# Fitting a nanobody to a Mor transcription activator domain

A surface that mixes aromatic, aliphatic and charged side chains poses an awkward chemical problem: a binder has to cover the nonpolar parts without leaving a charge or a backbone group cut off from water and unpaired. The site here, on a Mor transcription activator domain-containing protein from Syntrophorhabdus, is such a surface. Its helices and a short loop set tyrosines, valines and a leucine among acidic and basic residues.

The target sequence is: MVSNSEILSRLTGDFKVVAELVGVEAALEISRTFGGLTLSIPKLSFIHREERDEEIRNAYDRGEPVRKLTLRYGLTVRQIYTILKEETRGDSK

The starting nanobody is: QVQLVESGGGLVRPGGSLRLSCAASGSDYTFSLMGWYRQAPGKQRELVARITDDGNTKYADSVKGRFTISRDNAKNAVYLQMNSLKPEDTAVYYCNAISMGGSFDEYWGQGTQVTVSS

Residues are numbered sequentially along each chain, not by an antibody scheme. The structures and the effects on binding are all computed estimates, which only experiments could confirm. Each step is compared with its parent, the best design up to that point.

## The binding loops around target Tyr60, Tyr81 and Lys85

Step 1 makes Thr57Arg + Ile98Tyr in the nanobody, and predicted affinity falls. In the parent, Thr57 of CDR2 only grazes target Thr88 and Ser92, while Ile98 of CDR3 rests against target Tyr81. The variant cannot be placed reliably on the target, so its contacts are unknown. Both new side chains are larger and might crowd the interface, but neither can be singled out.

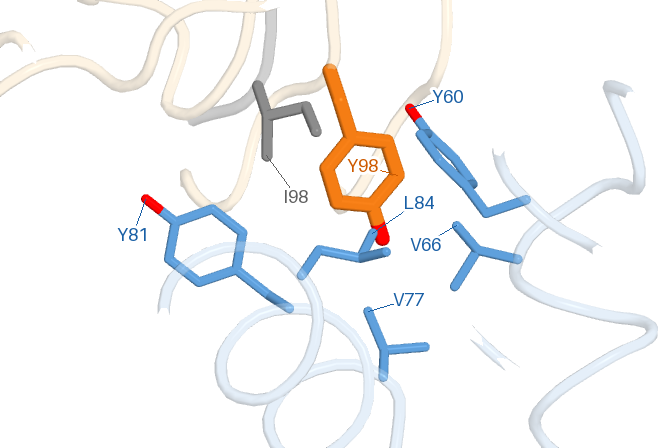
Ile98Tyr near target Tyr60, Val66 and Tyr81, with the old side chain in gray, the new one in orange and target residues in blue. In every panel, a dashed line is a polar contact in that particular model; a bond that most other predictions lack is treated as absent in the text.

Step 2, Met100Val + Glu106Trp, also ranks lower than the starting design. Both positions are in CDR3: Met100 lies against target Tyr81 and Lys85, and Glu106 hydrogen-bonds to target Tyr60 and Tyr81. Tryptophan cannot accept hydrogen bonds as a carboxylate does, which is a plausible cost, though no dependable pose emerges to show it.

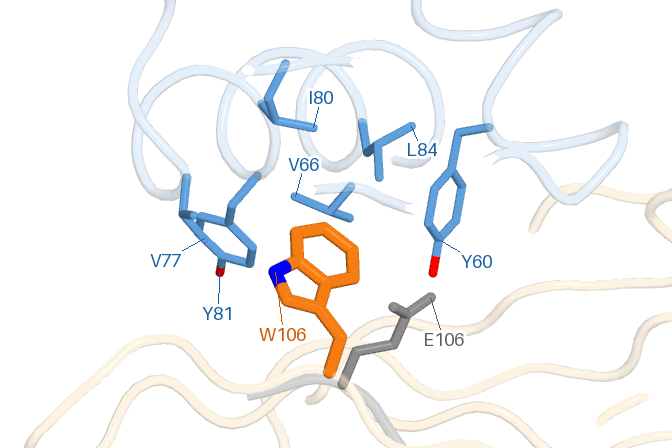
Glu106Trp, with target Tyr60, Val66 and Tyr81 among the surrounding residues.

In step 3, Ser32Glu in CDR1 leaves the ranking essentially unchanged. The serine only brushes target Lys85, and so does the glutamate. Opposite charges are close but form no salt bridge, and the substitution is not kept.

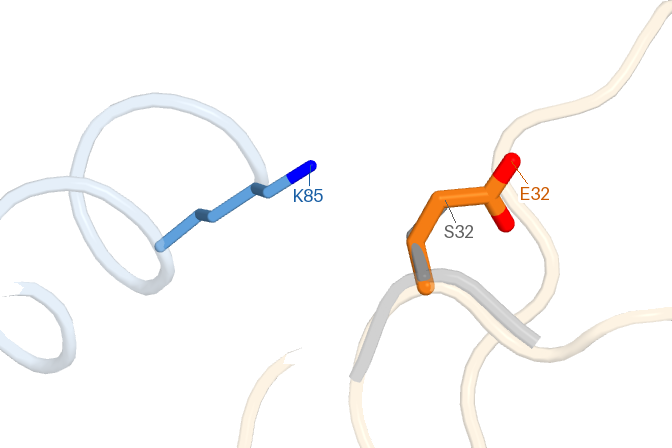
Ser32Glu beside target Lys85.

With Ile98Glu in step 4, the nanobody is less likely to bind, by the model. Isoleucine offers a nonpolar surface to the ring of target Tyr81, whereas a glutamate there would probably have to shed water with no positive partner to compensate. That remains an inference, since the variant's placement is uncertain.

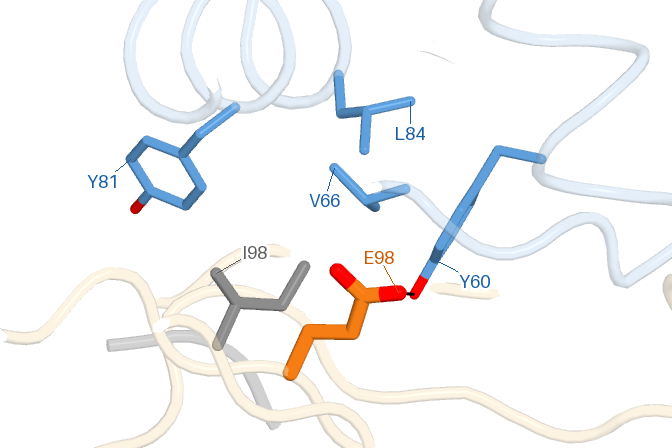
Ile98Glu among target Tyr60, Val66, Tyr81 and Leu84.

Step 5 puts Asn96Phe at the base of CDR3, and the design ranks worse. Asn96 makes only glancing contact with target Tyr60. A phenylalanine could in principle stack with that ring, but the model finds no convincing arrangement for the complex. There may simply be too little room, and the starting design remains the parent.

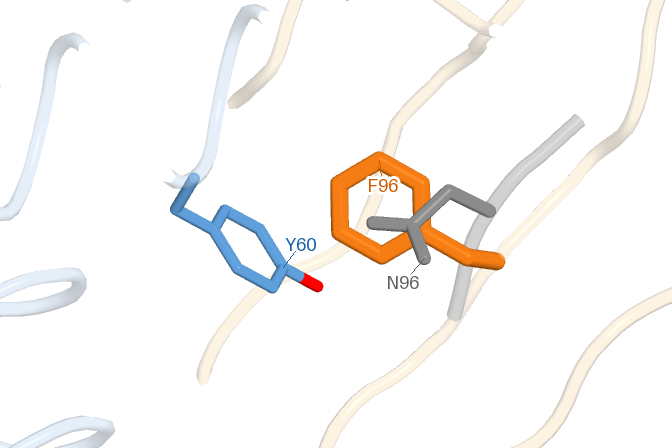
Asn96Phe next to target Tyr60.

## CDR3 between target Val66 and Tyr81

Step 6 combines Ile98Leu + Phe104Glu, and predicted affinity rises. Where Ile98 meets only target Tyr81, Leu98 reaches target Val66 and Val77 as well. Phe104 lies against target Arg78 and Tyr81 in the parent, but the glutamate replacing it has no persistent partner.

The whole nanobody also shifts. Its Ser32 now leans on target Tyr81 and forms a backbone hydrogen bond to it, and its Leu33 gains target Tyr60 while leaving Thr88. The hydrogen bond from binder Tyr37 to target Asp61 goes, as does the salt bridge from binder Asp53 to target Lys85. Leucine's different branching may suit the nonpolar patch, and removing the phenyl ring may allow the move, but the effects cannot be separated. Both substitutions enter the new parent.

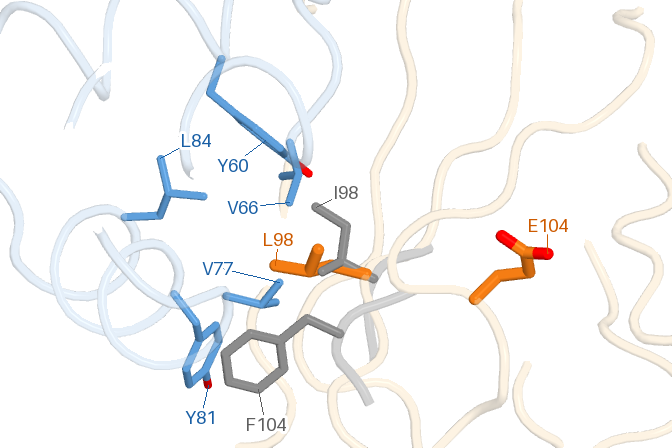
Ile98Leu + Phe104Glu near target Val66, Val77 and Tyr81, with the old binder laid onto the new pose.

Step 7, Met100Val + Glu106Asp, ranks higher and becomes the parent. Val100 keeps the contacts with target Arg78 and Tyr81 that methionine makes in the shifted pose. Asp106, like the glutamate before it, hydrogen-bonds to the backbone of target Val66, and it adds contact with Pro65. Target Val77 now meets binder Glu104 in place of Leu98 and Asp105. Shorter side chains may do the same work with less flexibility to lose. Met100Val also appears in the unfavorable step 2, but with another partner and another parent, so its own contribution is unresolved.

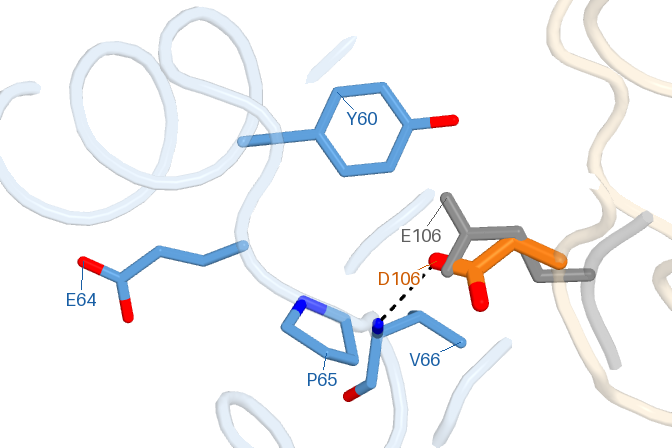
Glu106Asp beside target Tyr60, Glu64, Pro65 and Val66.

## CDR2 near target Lys85

Asn56Glu, in step 8, ranks about level with the parent and is not carried forward. Asn56 just reaches target Lys85, and Glu56 makes no lasting contact at all. The position seems too peripheral for the added charge to matter.

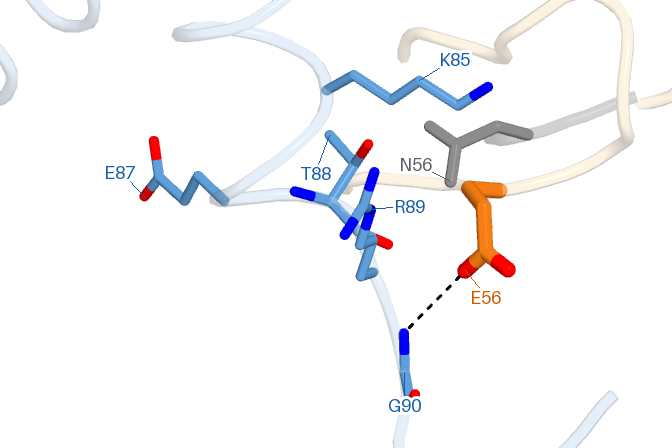
Asn56Glu with target Lys85, Glu87, Thr88 and Arg89.

## CDR3 and CDR1 along the helix bearing target Tyr81

Step 9 is Val100Asn, and predicted affinity falls sharply. Valine sits against target Arg78 and Tyr81, while asparagine retains only Tyr81. That tyrosine also loses its hydrogen bond from the binder's Ser32 backbone and its contact with binder Thr52. Binder Asp105 trades its salt bridge to target Arg67 for a hydrogen bond to the target's Val66 backbone. Valine and asparagine are similar in size, so the likely lesson is that this spot needs a nonpolar surface.

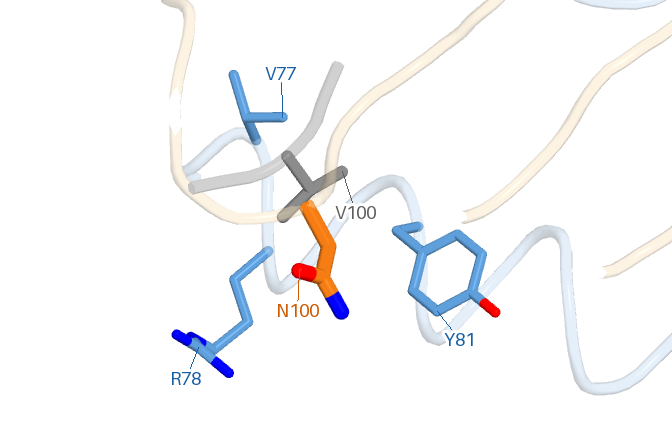
Val100Asn against target Val77, Arg78 and Tyr81.

In step 10, Glu104Trp + Asp105Ala ranks lower. Trp104 touches target Val77 just as the glutamate does. Ala105 finds target Val66 and Val77 but gives up the salt bridge to Arg67. Elsewhere, binder Arg50 gains contact with target Tyr60, and binder Thr52 leaves target Tyr81. The added nonpolar contact apparently does not repay the removal of both negative charges near a target arginine, although either substitution could be responsible.

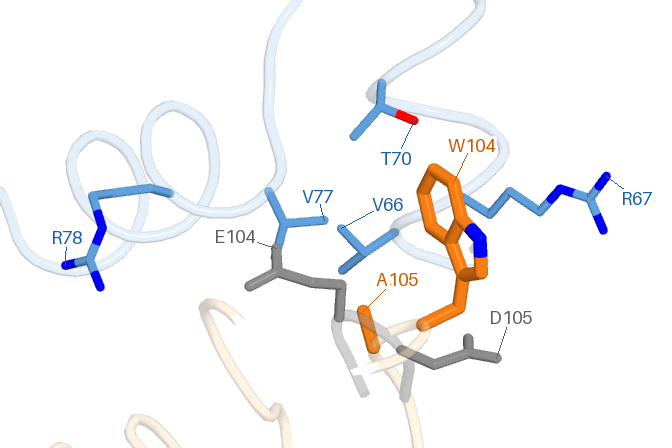
Glu104Trp + Asp105Ala near target Val66, Arg67, Val77 and Arg78.

Step 11 makes Ser32Glu on the current parent, and the design is more likely to bind, by the model. Locally little changes: Glu32 keeps serine's contact with target Tyr81 and the backbone hydrogen bond to it. The gains lie in CDR3, where Val100 reaches target Val77 and the backbones of Ser103 and Glu104 hydrogen-bond to target Arg67. The contacts do not reveal how the glutamate brings this about. The same substitution is neutral in step 3, so its value seems to depend on the pose and the surrounding sequence. Glu32 joins the parent.

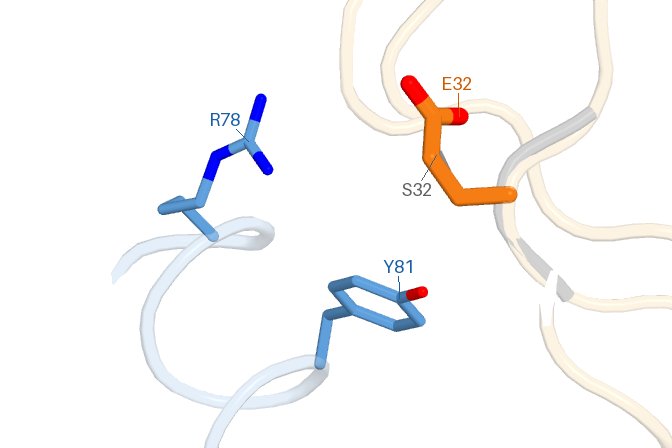
Ser32Glu with target Arg78 and Tyr81.

## CDR2 facing target Asp61 and Leu84

Step 12, Arg50Glu + Asn56Tyr, ranks far worse. In the parent, Arg50 forms a salt bridge with target Asp61, lies along target Leu84 and hydrogen-bonds to its backbone, whereas Asn56 merely skims target Lys85. The variant has no trustworthy pose. Setting a carboxylate opposite Asp61 is the obvious suspect, though the tyrosine may contribute.

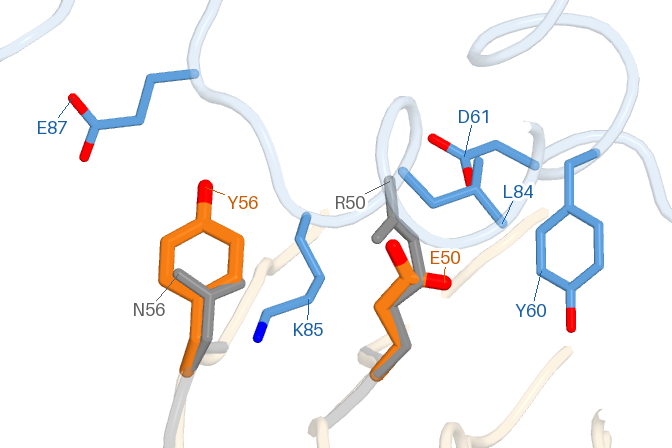
Arg50Glu + Asn56Tyr near target Asp61, Leu84 and Lys85, with the variant laid onto the parent's pose.

Step 13 makes Arg50His alone, and predicted affinity drops steeply. Histidine is shorter and mostly uncharged, and it makes only faint contact with target Tyr60 and Leu84, with neither the salt bridge nor the hydrogen bond. The losses spread: binder Thr52 leaves target Tyr81, and the CDR3 backbone lets go of target Arg67. Losing the arginine is thus costly even without a charge reversal, which suggests that its reach and charge help to seat the whole nanobody.

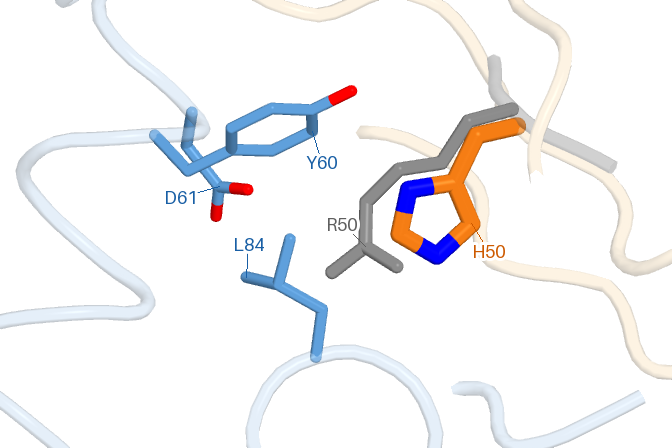
Arg50His facing target Tyr60, Asp61 and Leu84.

## The acidic stretch of CDR3 at target Pro65, Val66 and Arg67

With Asp105Asn in step 14, predicted affinity holds roughly steady, and the parent stays. Asp105 lies against target Arg67 in a salt bridge, while Asn105 only grazes target Val66 and Arg67. The bridge seems to be worth little by itself, as is common for ion pairs that compete with water.

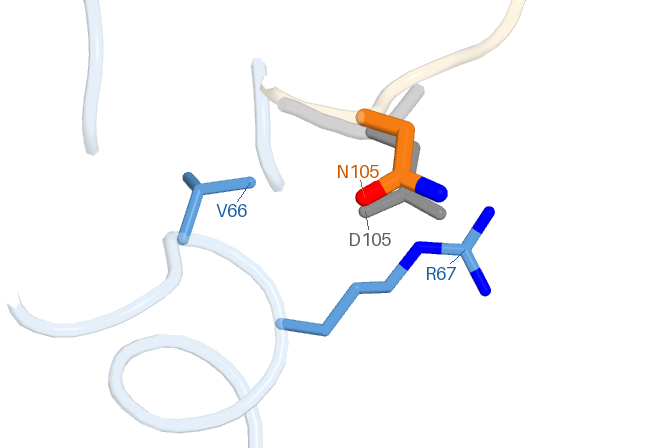
Asp105Asn beside target Val66 and Arg67.

Step 15 lengthens an acid in each of CDR2 and CDR3, Asp54Glu + Asp106Glu, and the design ranks lower. Glu54 preserves the salt bridge to target Lys85. Glu106 still bonds to the backbone of target Val66 but loses Pro65. Target Tyr81 loses its hydrogen bond from binder Glu32 and its contact with binder Thr52, and binder Val100 leaves target Val77, although binder Arg50 gains target Tyr60. Together with step 7, this hints that the shorter acid fits position 106 better, but neither step isolates it.

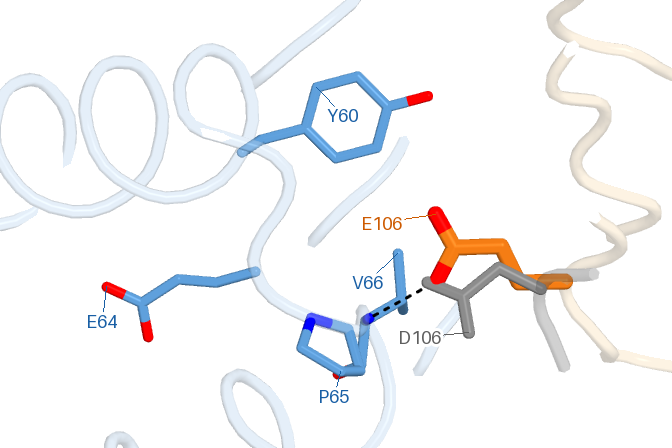
Asp106Glu beside target Tyr60, Glu64, Pro65 and Val66.

After Glu104Ile in step 16, the nanobody is far less likely to bind, by the model. Glu104 rests on target Val77 and hydrogen-bonds through its backbone to target Arg67. Ile104 simply leans on Arg67, which also loses its bonds to binder Ser103 and Asp105. Again binder Thr52 leaves target Tyr81 and binder Arg50 gains target Tyr60. Although the glutamate forms no salt bridge, its charge or its conformational preferences may hold the loop in place around the arginine. That would also fit the poorer showing of the designs with phenylalanine or tryptophan here.

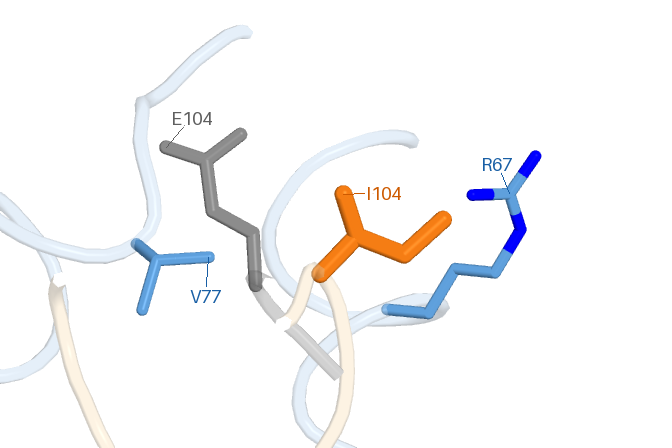
Glu104Ile with target Arg67 and Val77.

Step 17, Asp105Asn + Asp106Asn, ranks worse than the parent. Asn105 replaces the salt bridge to target Arg67 with a hydrogen bond and touches target Val66 and Val77. Asn106 keeps the bond to the target's Val66 backbone but loses Pro65. Binder Leu98 gains target Tyr81, while binder Glu104 loses its hold on target Arg67 and Val77. Since Asp105Asn alone is neutral, the cost probably comes from Asp106Asn or from removing both charges together.

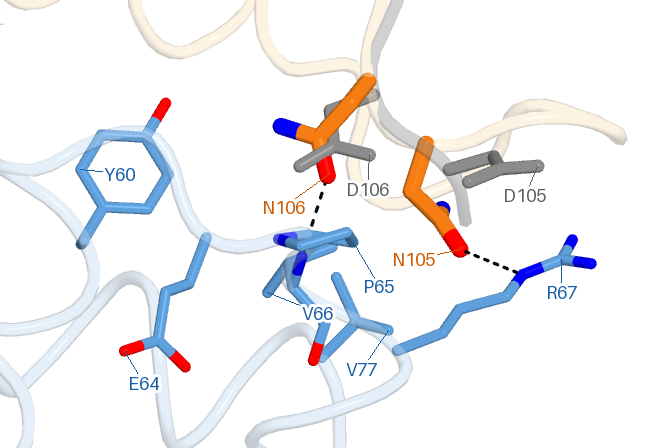
Asp105Asn + Asp106Asn near target Pro65, Val66, Arg67 and Val77.

## The interface as a whole

The best design is the one from step 11, which carries Ser32Glu + Ile98Leu + Met100Val + Phe104Glu + Glu106Asp. It ranks far better than the starting nanobody, and its interface is predicted with moderate confidence.

Its sequence is: QVQLVESGGGLVRPGGSLRLSCAASGSDYTFELMGWYRQAPGKQRELVARITDDGNTKYADSVKGRFTISRDNAKNAVYLQMNSLKPEDTAVYYCNALSVGGSEDDYWGQGTQVTVSS

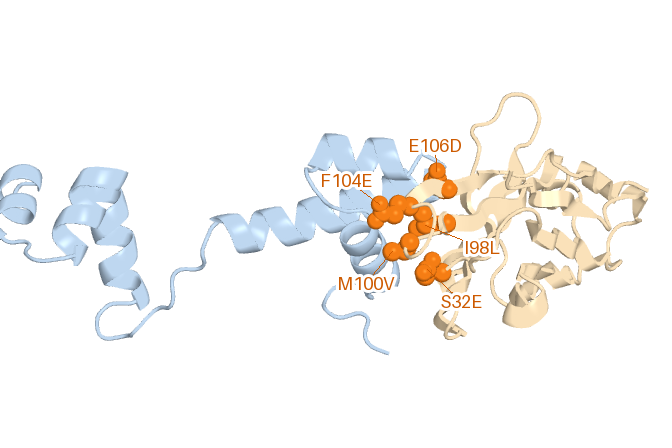
The whole final complex, with the target in pale blue, the binder in pale orange and the side chains that differ from the start as orange spheres.

The predictions favor a binder that covers the target's nonpolar patch with modest aliphatic side chains: Leu98 on target Val66, Val100 on target Val77, Arg78 and Tyr81, and the unvaried Leu33 on target Tyr60 and Tyr81. On one flank they favor a long, positive side chain, Arg50, spanning target Asp61 and the backbone of Leu84. On the other they favor an acidic CDR3, with Glu104 in a loop whose backbone engages target Arg67, and probably a short acid at 106 against the target's Val66 backbone. Glutamate at binder position 32 helps in the later context, while positions 56 and 105 each tolerate the single substitution made there.

The changes most to avoid, by these predictions, are replacing the binder's Arg50, making position 100 polar and making position 104 hydrophobic. Neutralizing 105 and 106 together is also unfavorable, as are an acid at 98 and a bulky ring at 96 in the starting design.